Shaping a nanobody against a sulfate transporter STAS domain

A helical surface that mixes acidic and basic side chains with exposed leucine and isoleucine poses a double problem: a binder must cover the greasy patches without burying charges that have no partner. Here that surface belongs to the STAS domain of high affinity sulfate transporter 1 from Stylosanthes hamata, and the binder is a nanobody. All structures and binding outcomes below come from computation, not experiment.

Target sequence: QYPKAAQIPGMLIIRVDSAIYFSNSNYIKERILRWLIDEGAQRTESELPEIQHLITEMSPVPDIDTSGIHAFEELYKTLQKREVQLILANPGPVVIEKLHASKLTELIGEDKIFLTVADAVATY

Starting nanobody: QVQLQESGGGLVQAGGSLRLSCAASGYTSGIFAIGWYRQAPGKEREFVAAILDDGFRVYADSVKGRFTISRDNAKNTVYLQMNSLKPEDTAVYYCAAIAKVGGRTTYYWGQGTQVTVSS

Numbering runs sequentially along each chain, not by an antibody scheme. Each mutant is made from and compared with the working design, the best so far.

1. Binder Phe56 in CDR2 rests against target Lys29, Glu30 and Leu33, while binder Arg57 grazes that glutamate. After mutating phenylalanine 56 to tyrosine and arginine 57 to threonine, does the nanobody bind more or less avidly? Less avidly, the prediction says, and both mutations are dropped. The mutant cannot be placed reliably, so contacts offer no explanation.

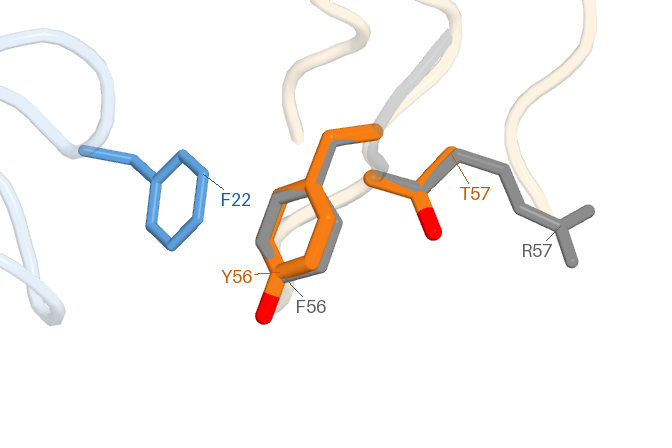
Phenylalanine 56 to tyrosine and arginine 57 to threonine near target Phe22, with the old binder overlaid on the new pose (old side chains gray, new orange, target blue). Here and below, any dashes link polar atoms that lie close in one sampled model; the text counts only contacts that most of the models share.

2. Binder Arg104 in CDR3 forms a salt bridge with target Glu50. Does arginine 104 to leucine weaken or strengthen the association? Neither, as computed, though the pose becomes uncertain. The bridge may contribute little, and the working design stands.

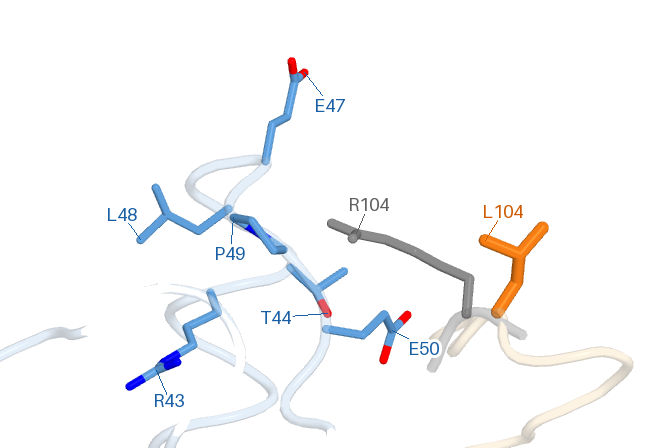
Arginine 104 to leucine beside target Arg43, Glu47 and Glu50.

3. Binder Asp53 in CDR2 pairs with target Lys81. Does aspartate 53 to serine compromise recognition? Yes, predicted recognition suffers, and aspartate stays. No dependable pose emerges, but this lone mutation suggests that the charge pair matters.

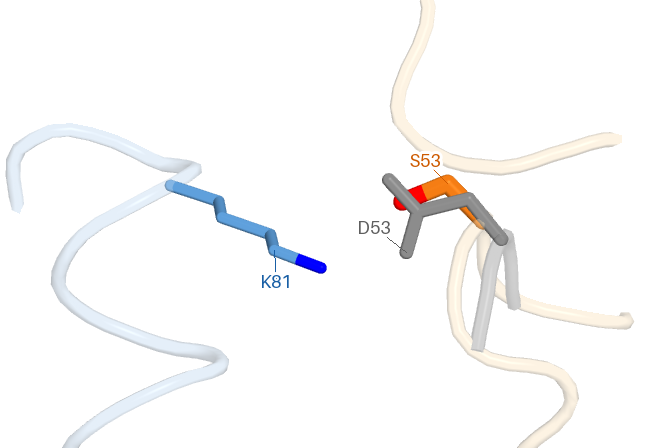
Aspartate 53 to serine beside target Lys81.

4. Binder Val58 in CDR2 touches target Glu30 and Arg34. Binder Lys100 in CDR3 bridges to target Glu50 and contacts Arg82 and Glu83. After valine 58 to tryptophan and lysine 100 to tyrosine, is binding more or less avid? Less avid, by prediction, so neither is kept. Without a trustworthy pose, the blame cannot be divided.

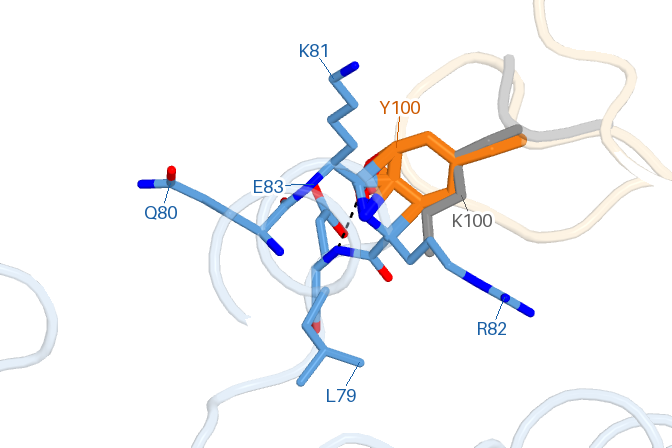
Lysine 100 to tyrosine near target Arg82 and Glu83, with the old binder overlaid on the new pose.

5. Binder Tyr107 in CDR3 hydrogen-bonds to the target backbone at Ile37 and Ala41. Does tyrosine 107 to leucine, with valine 58 to lysine beside target Glu30 and Arg34, weaken or strengthen the association? It weakens the modelled association and is discarded. The pose is too uncertain to show why.

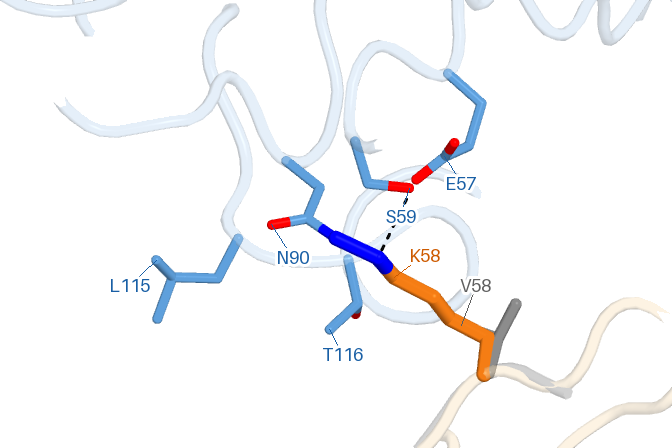
Valine 58 to lysine near target Glu57, Ser59 and Asn90, with the old binder overlaid on the new pose.

6. Binder Asp54 sits near the like charge of target Glu74, and binder Thr105 hydrogen-bonds to target Glu50. Do aspartate 54 to asparagine and threonine 105 to lysine compromise recognition? Yes, computed recognition declines, and the pair is rejected. The pose is unresolved, but losing threonine's hydroxyl may outweigh any relief from repulsion.

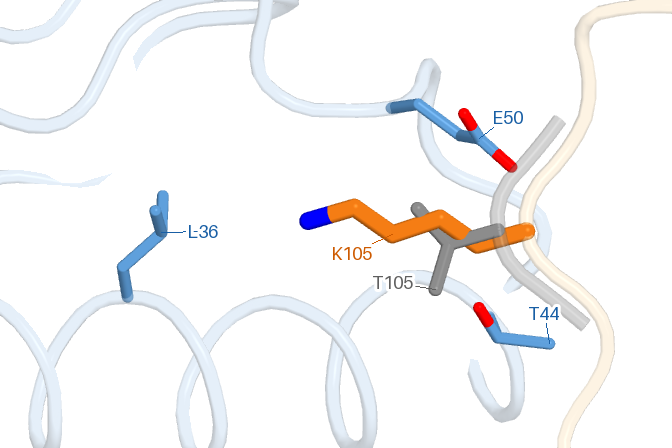
Threonine 105 to lysine among target Leu36, Thr44 and Glu50.

7. Binder Val58 lies against target Glu30 and Arg34, and binder Ile98 in CDR3 brushes target Ile37. After valine 58 to tyrosine and isoleucine 98 to methionine, is binding more or less avid? Less avid in the model, and neither is retained. No pose is convincing. Position 58 may lack room for larger side chains, though each has come with another mutation.

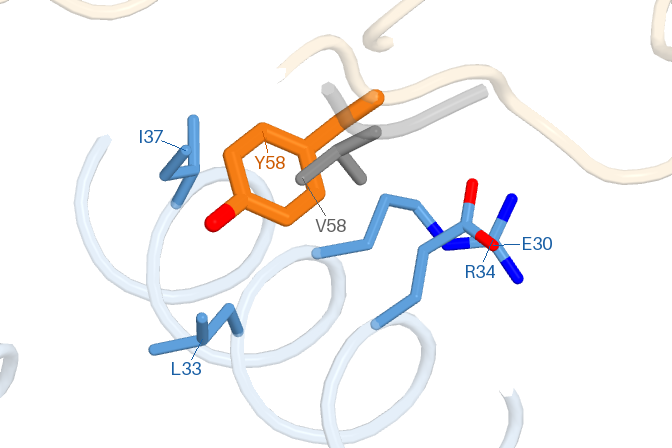
Valine 58 to tyrosine beside target Glu30, Leu33, Arg34 and Ile37.

8. Binder Arg57 skims target Glu30, while binder Tyr107 bonds to the backbone of target Ile37 and Ala41. Do arginine 57 to threonine and tyrosine 107 to serine weaken or strengthen the association? They strengthen it greatly, by prediction, making this the working design. Binder Thr57 still hardly touches the target, and Ser107 keeps the bond to target Ala41. Binder Ala33, Tyr37 and Ile98 gain contacts with target Ile37, Asp38 and Gly40, respectively, while binder Asp61 loses its salt bridges. The interface seems to resettle, with neither mutation clearly responsible.

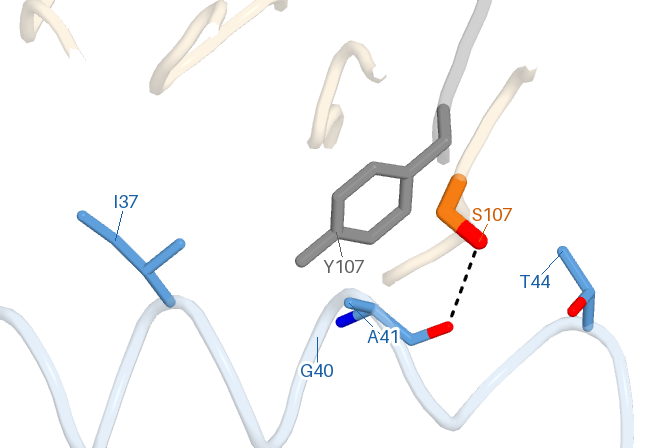
Tyrosine 107 to serine beside target Ile37, Gly40, Ala41 and Thr44.

9. Binder Ala33 in CDR1 touches target Ile37, and binder Phe56 covers target Lys29, Glu30 and Leu33. Do alanine 33 to aspartate and phenylalanine 56 to tyrosine compromise recognition? No, predicted recognition improves, and both are carried forward. The aspartate stays against target Ile37 and adds a salt bridge to Arg82, while the tyrosine hydrogen-bonds to target Asn26. Either could help by adding a polar partner while preserving nonpolar contact.

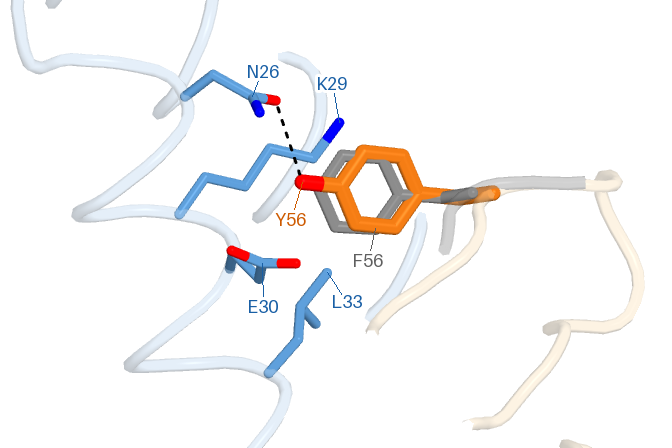
Phenylalanine 56 to tyrosine beside target Asn26, Lys29, Glu30 and Leu33.

10. Binder Tyr56 now bonds to target Asn26, and binder Ser107 to target Ala41. After the reversions tyrosine 56 to phenylalanine and serine 107 to tyrosine, is binding more or less avid? Apparently neither; computed binding holds level, and the working design stands. The phenylalanine loses the bond to target Asn26, while the tyrosine keeps that to Ala41. Only binder Asp33 and Thr57 distinguish this mutant from the start, suggesting that together they suffice for the gains.

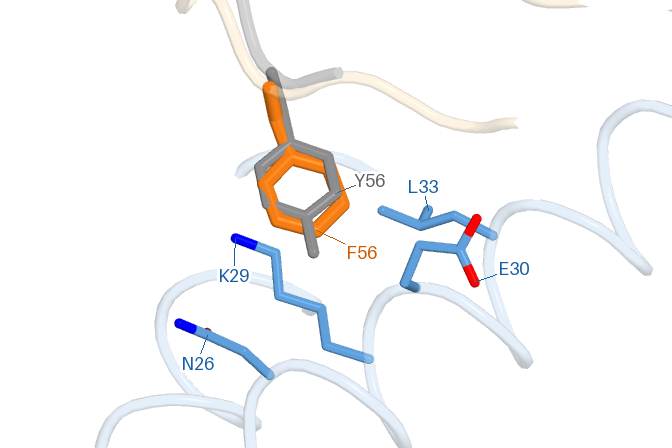
Tyrosine 56 to phenylalanine beside target Asn26, Lys29, Glu30 and Leu33.

11. Binder Lys100 now pairs with target Glu83, and binder Arg104 lies near the like charge of target Arg43. Do lysine 100 to arginine and arginine 104 to asparagine weaken or strengthen the association? They are predicted to do neither and are set aside. The new arginine bridges to target Glu50 and bonds to the Arg82 backbone, while the asparagine only grazes Glu50. Exchanging salt bridges probably gains little.

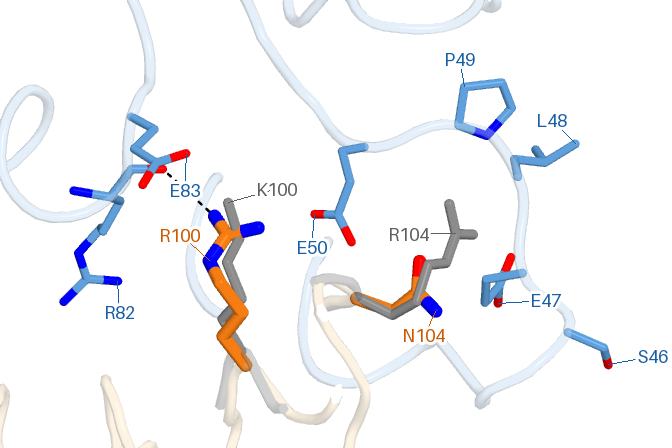
Lysine 100 to arginine and arginine 104 to asparagine near target Glu50, Arg82 and Glu83.

12. Binder Tyr56 contacts target Asn26, Lys29 and Leu33, and binder Lys100 pairs with target Glu83. Do tyrosine 56 to isoleucine and lysine 100 to tyrosine compromise recognition? No, modelled recognition is about the same, and neither is adopted. The isoleucine meets target Leu33 and Thr78, and the new ring leans on target Arg82. Fresh packing may offset the lost polar contacts.

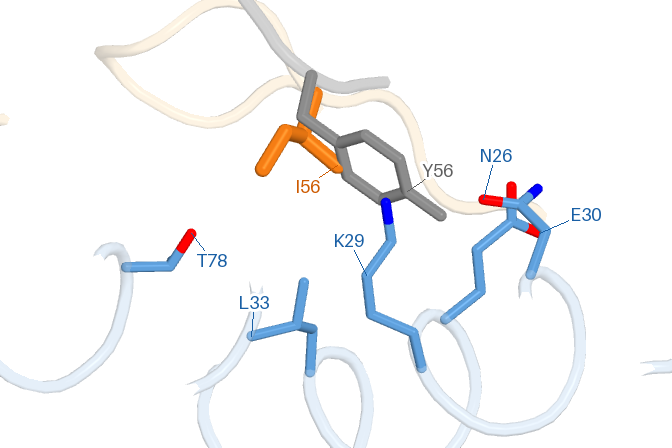
Tyrosine 56 to isoleucine near target Asn26, Leu33 and Thr78.

13. After lysine 100 to serine, which removes the charge paired with target Glu83, is binding more or less avid? Predicted binding looks unchanged, and lysine remains. The serine makes no lasting target contact, so the salt bridge appears dispensable, as solvent-exposed ones often are.

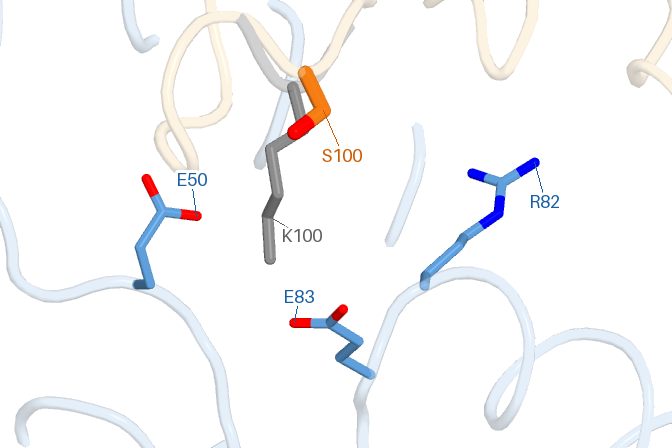
Lysine 100 to serine near target Glu50, Arg82 and Glu83.

14. Binder Arg104 sits near target Arg43, whose backbone bonds to binder Thr106. Do arginine 104 to asparagine and threonine 106 to histidine weaken or strengthen the association? Neither, by calculation, so the working design stands. The asparagine hydrogen-bonds to target Glu47 and the histidine to the backbone of target Thr44. This target loop seems to accept different polar partners equally well.

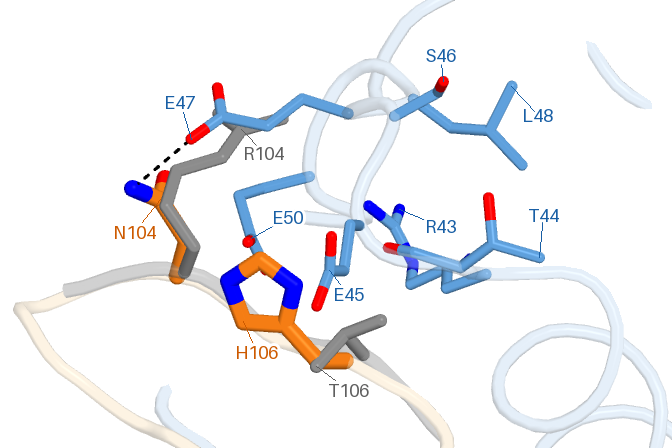
Arginine 104 to asparagine and threonine 106 to histidine along target Arg43, Thr44, Glu45 and Glu47.

15. Binder Asp33 bridges to target Arg82, and binder Thr105 bonds to target Glu50 and touches Arg43. Do aspartate 33 to glutamine and threonine 105 to arginine compromise recognition? Yes, severely in the prediction, and both are rejected. No reliable pose remains. Losing the charge pair, forcing a long cation into threonine's place, or both could be responsible.

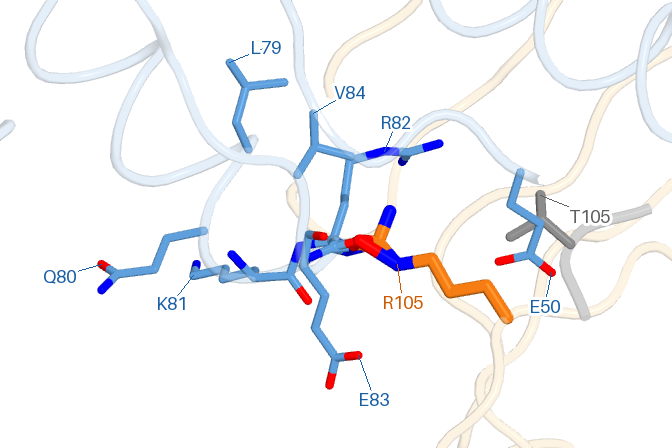
Threonine 105 to arginine near target Glu50, Arg82 and Glu83.

16. Binder Leu52 in CDR2 lightly touches target Leu33, Ile37, Thr78 and Arg82, while binder Val58 meets target Glu30, Arg34 and Ile37. After leucine 52 to lysine and valine 58 to glycine, is binding more or less avid? Less avid, as modelled, and the mutant is dropped. The nanobody sits differently, with the lysine bridging to target Glu57 and the glycine lacking steady contact. Nonpolar side chains here probably help hold the original pose.

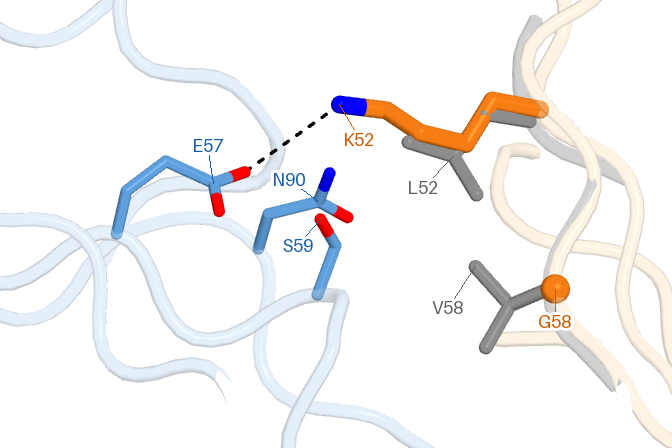
Leucine 52 to lysine and valine 58 to glycine with target Glu57, Ser59 and Asn90, the old binder overlaid on the new pose.

17. Binder Ile98 rests on target Ile37, Gly40 and Ala41, and binder Ser107 bonds to that alanine's backbone. Do isoleucine 98 to tyrosine and serine 107 to threonine weaken or strengthen the association? They are expected to do neither and are not kept. The tyrosine reaches target Thr44 and Arg82, and the threonine bonds to target Thr44. Binder Tyr37 loses its bond to target Asp38, so gains and losses may cancel.

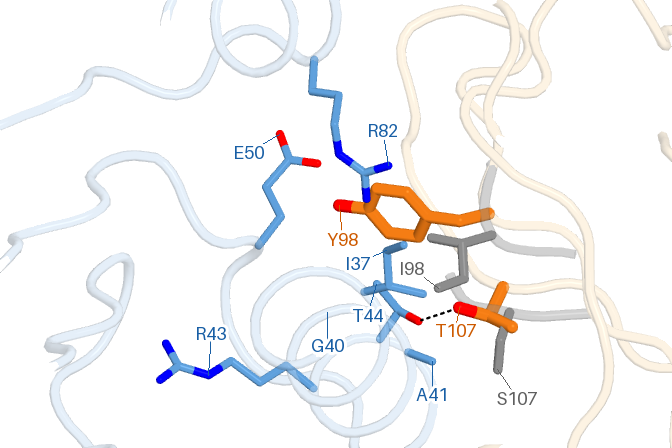
Serine 107 to threonine and isoleucine 98 to tyrosine near target Ala41, Thr44 and Arg82.

18. Binder Lys100 still pairs with target Glu83. Does lysine 100 to tryptophan compromise recognition? No, predicted recognition improves, and the mutation is kept. The indole lies against target Leu36, Ile51 and Arg82, and binder Asp53 gains a bridge to that arginine. Tryptophan likely helps by reaching a hydrophobic patch that lysine, arginine, serine and tyrosine miss.

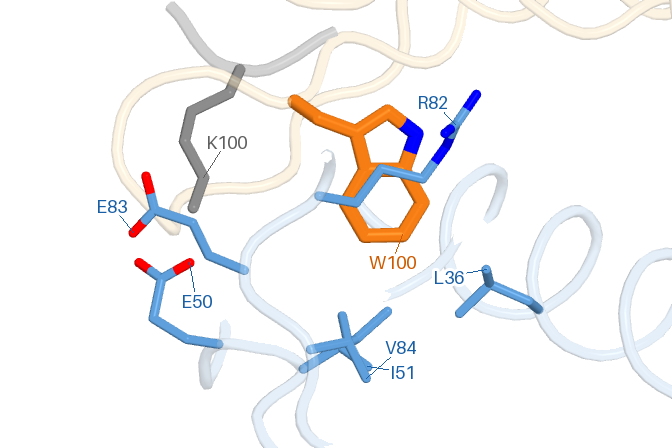
Lysine 100 to tryptophan among target Leu36, Ile51, Arg82 and Glu83.

The best design overall carries Asp33, Tyr56, Thr57, Trp100 and Ser107. It has a confidently modelled interface and is predicted to bind far better than the start.

Final sequence: QVQLQESGGGLVQAGGSLRLSCAASGYTSGIFDIGWYRQAPGKEREFVAAILDDGYTVYADSVKGRFTISRDNAKNTVYLQMNSLKPEDTAVYYCAAIAWVGGRTTSYWGQGTQVTVSS

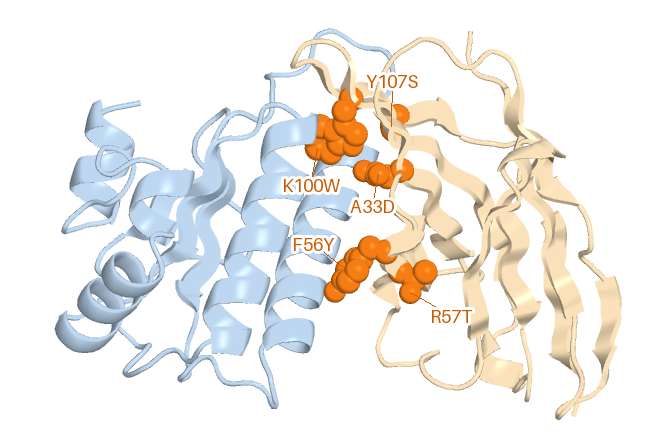
The final complex, with the target pale blue, the binder pale orange and side chains that differ from the start as orange spheres.

The predictions favor a binder that covers the target's nonpolar patches and meets nearby basic residues with acids. The clearest evidence supports tryptophan at binder position 100, against target Leu36 and Ile51, and aspartate at binder position 53, facing target Lys81 and Arg82. Paired mutations also point to binder Asp33 opposite target Arg82, aliphatic binder Leu52 and Val58 along the target helix, and a small polar binder Thr105 beside target Glu50. Binder Thr57 accompanies the large gain, though its own contacts do not explain it.

Binder positions 56, 98, 104, 106 and 107 look more tolerant. The predictions argue against neutralizing binder Asp33 or Asp53, placing long cations at 52 or 105, and replacing Val58 with something much larger or smaller, although only the warning about Asp53 rests on an isolated mutation.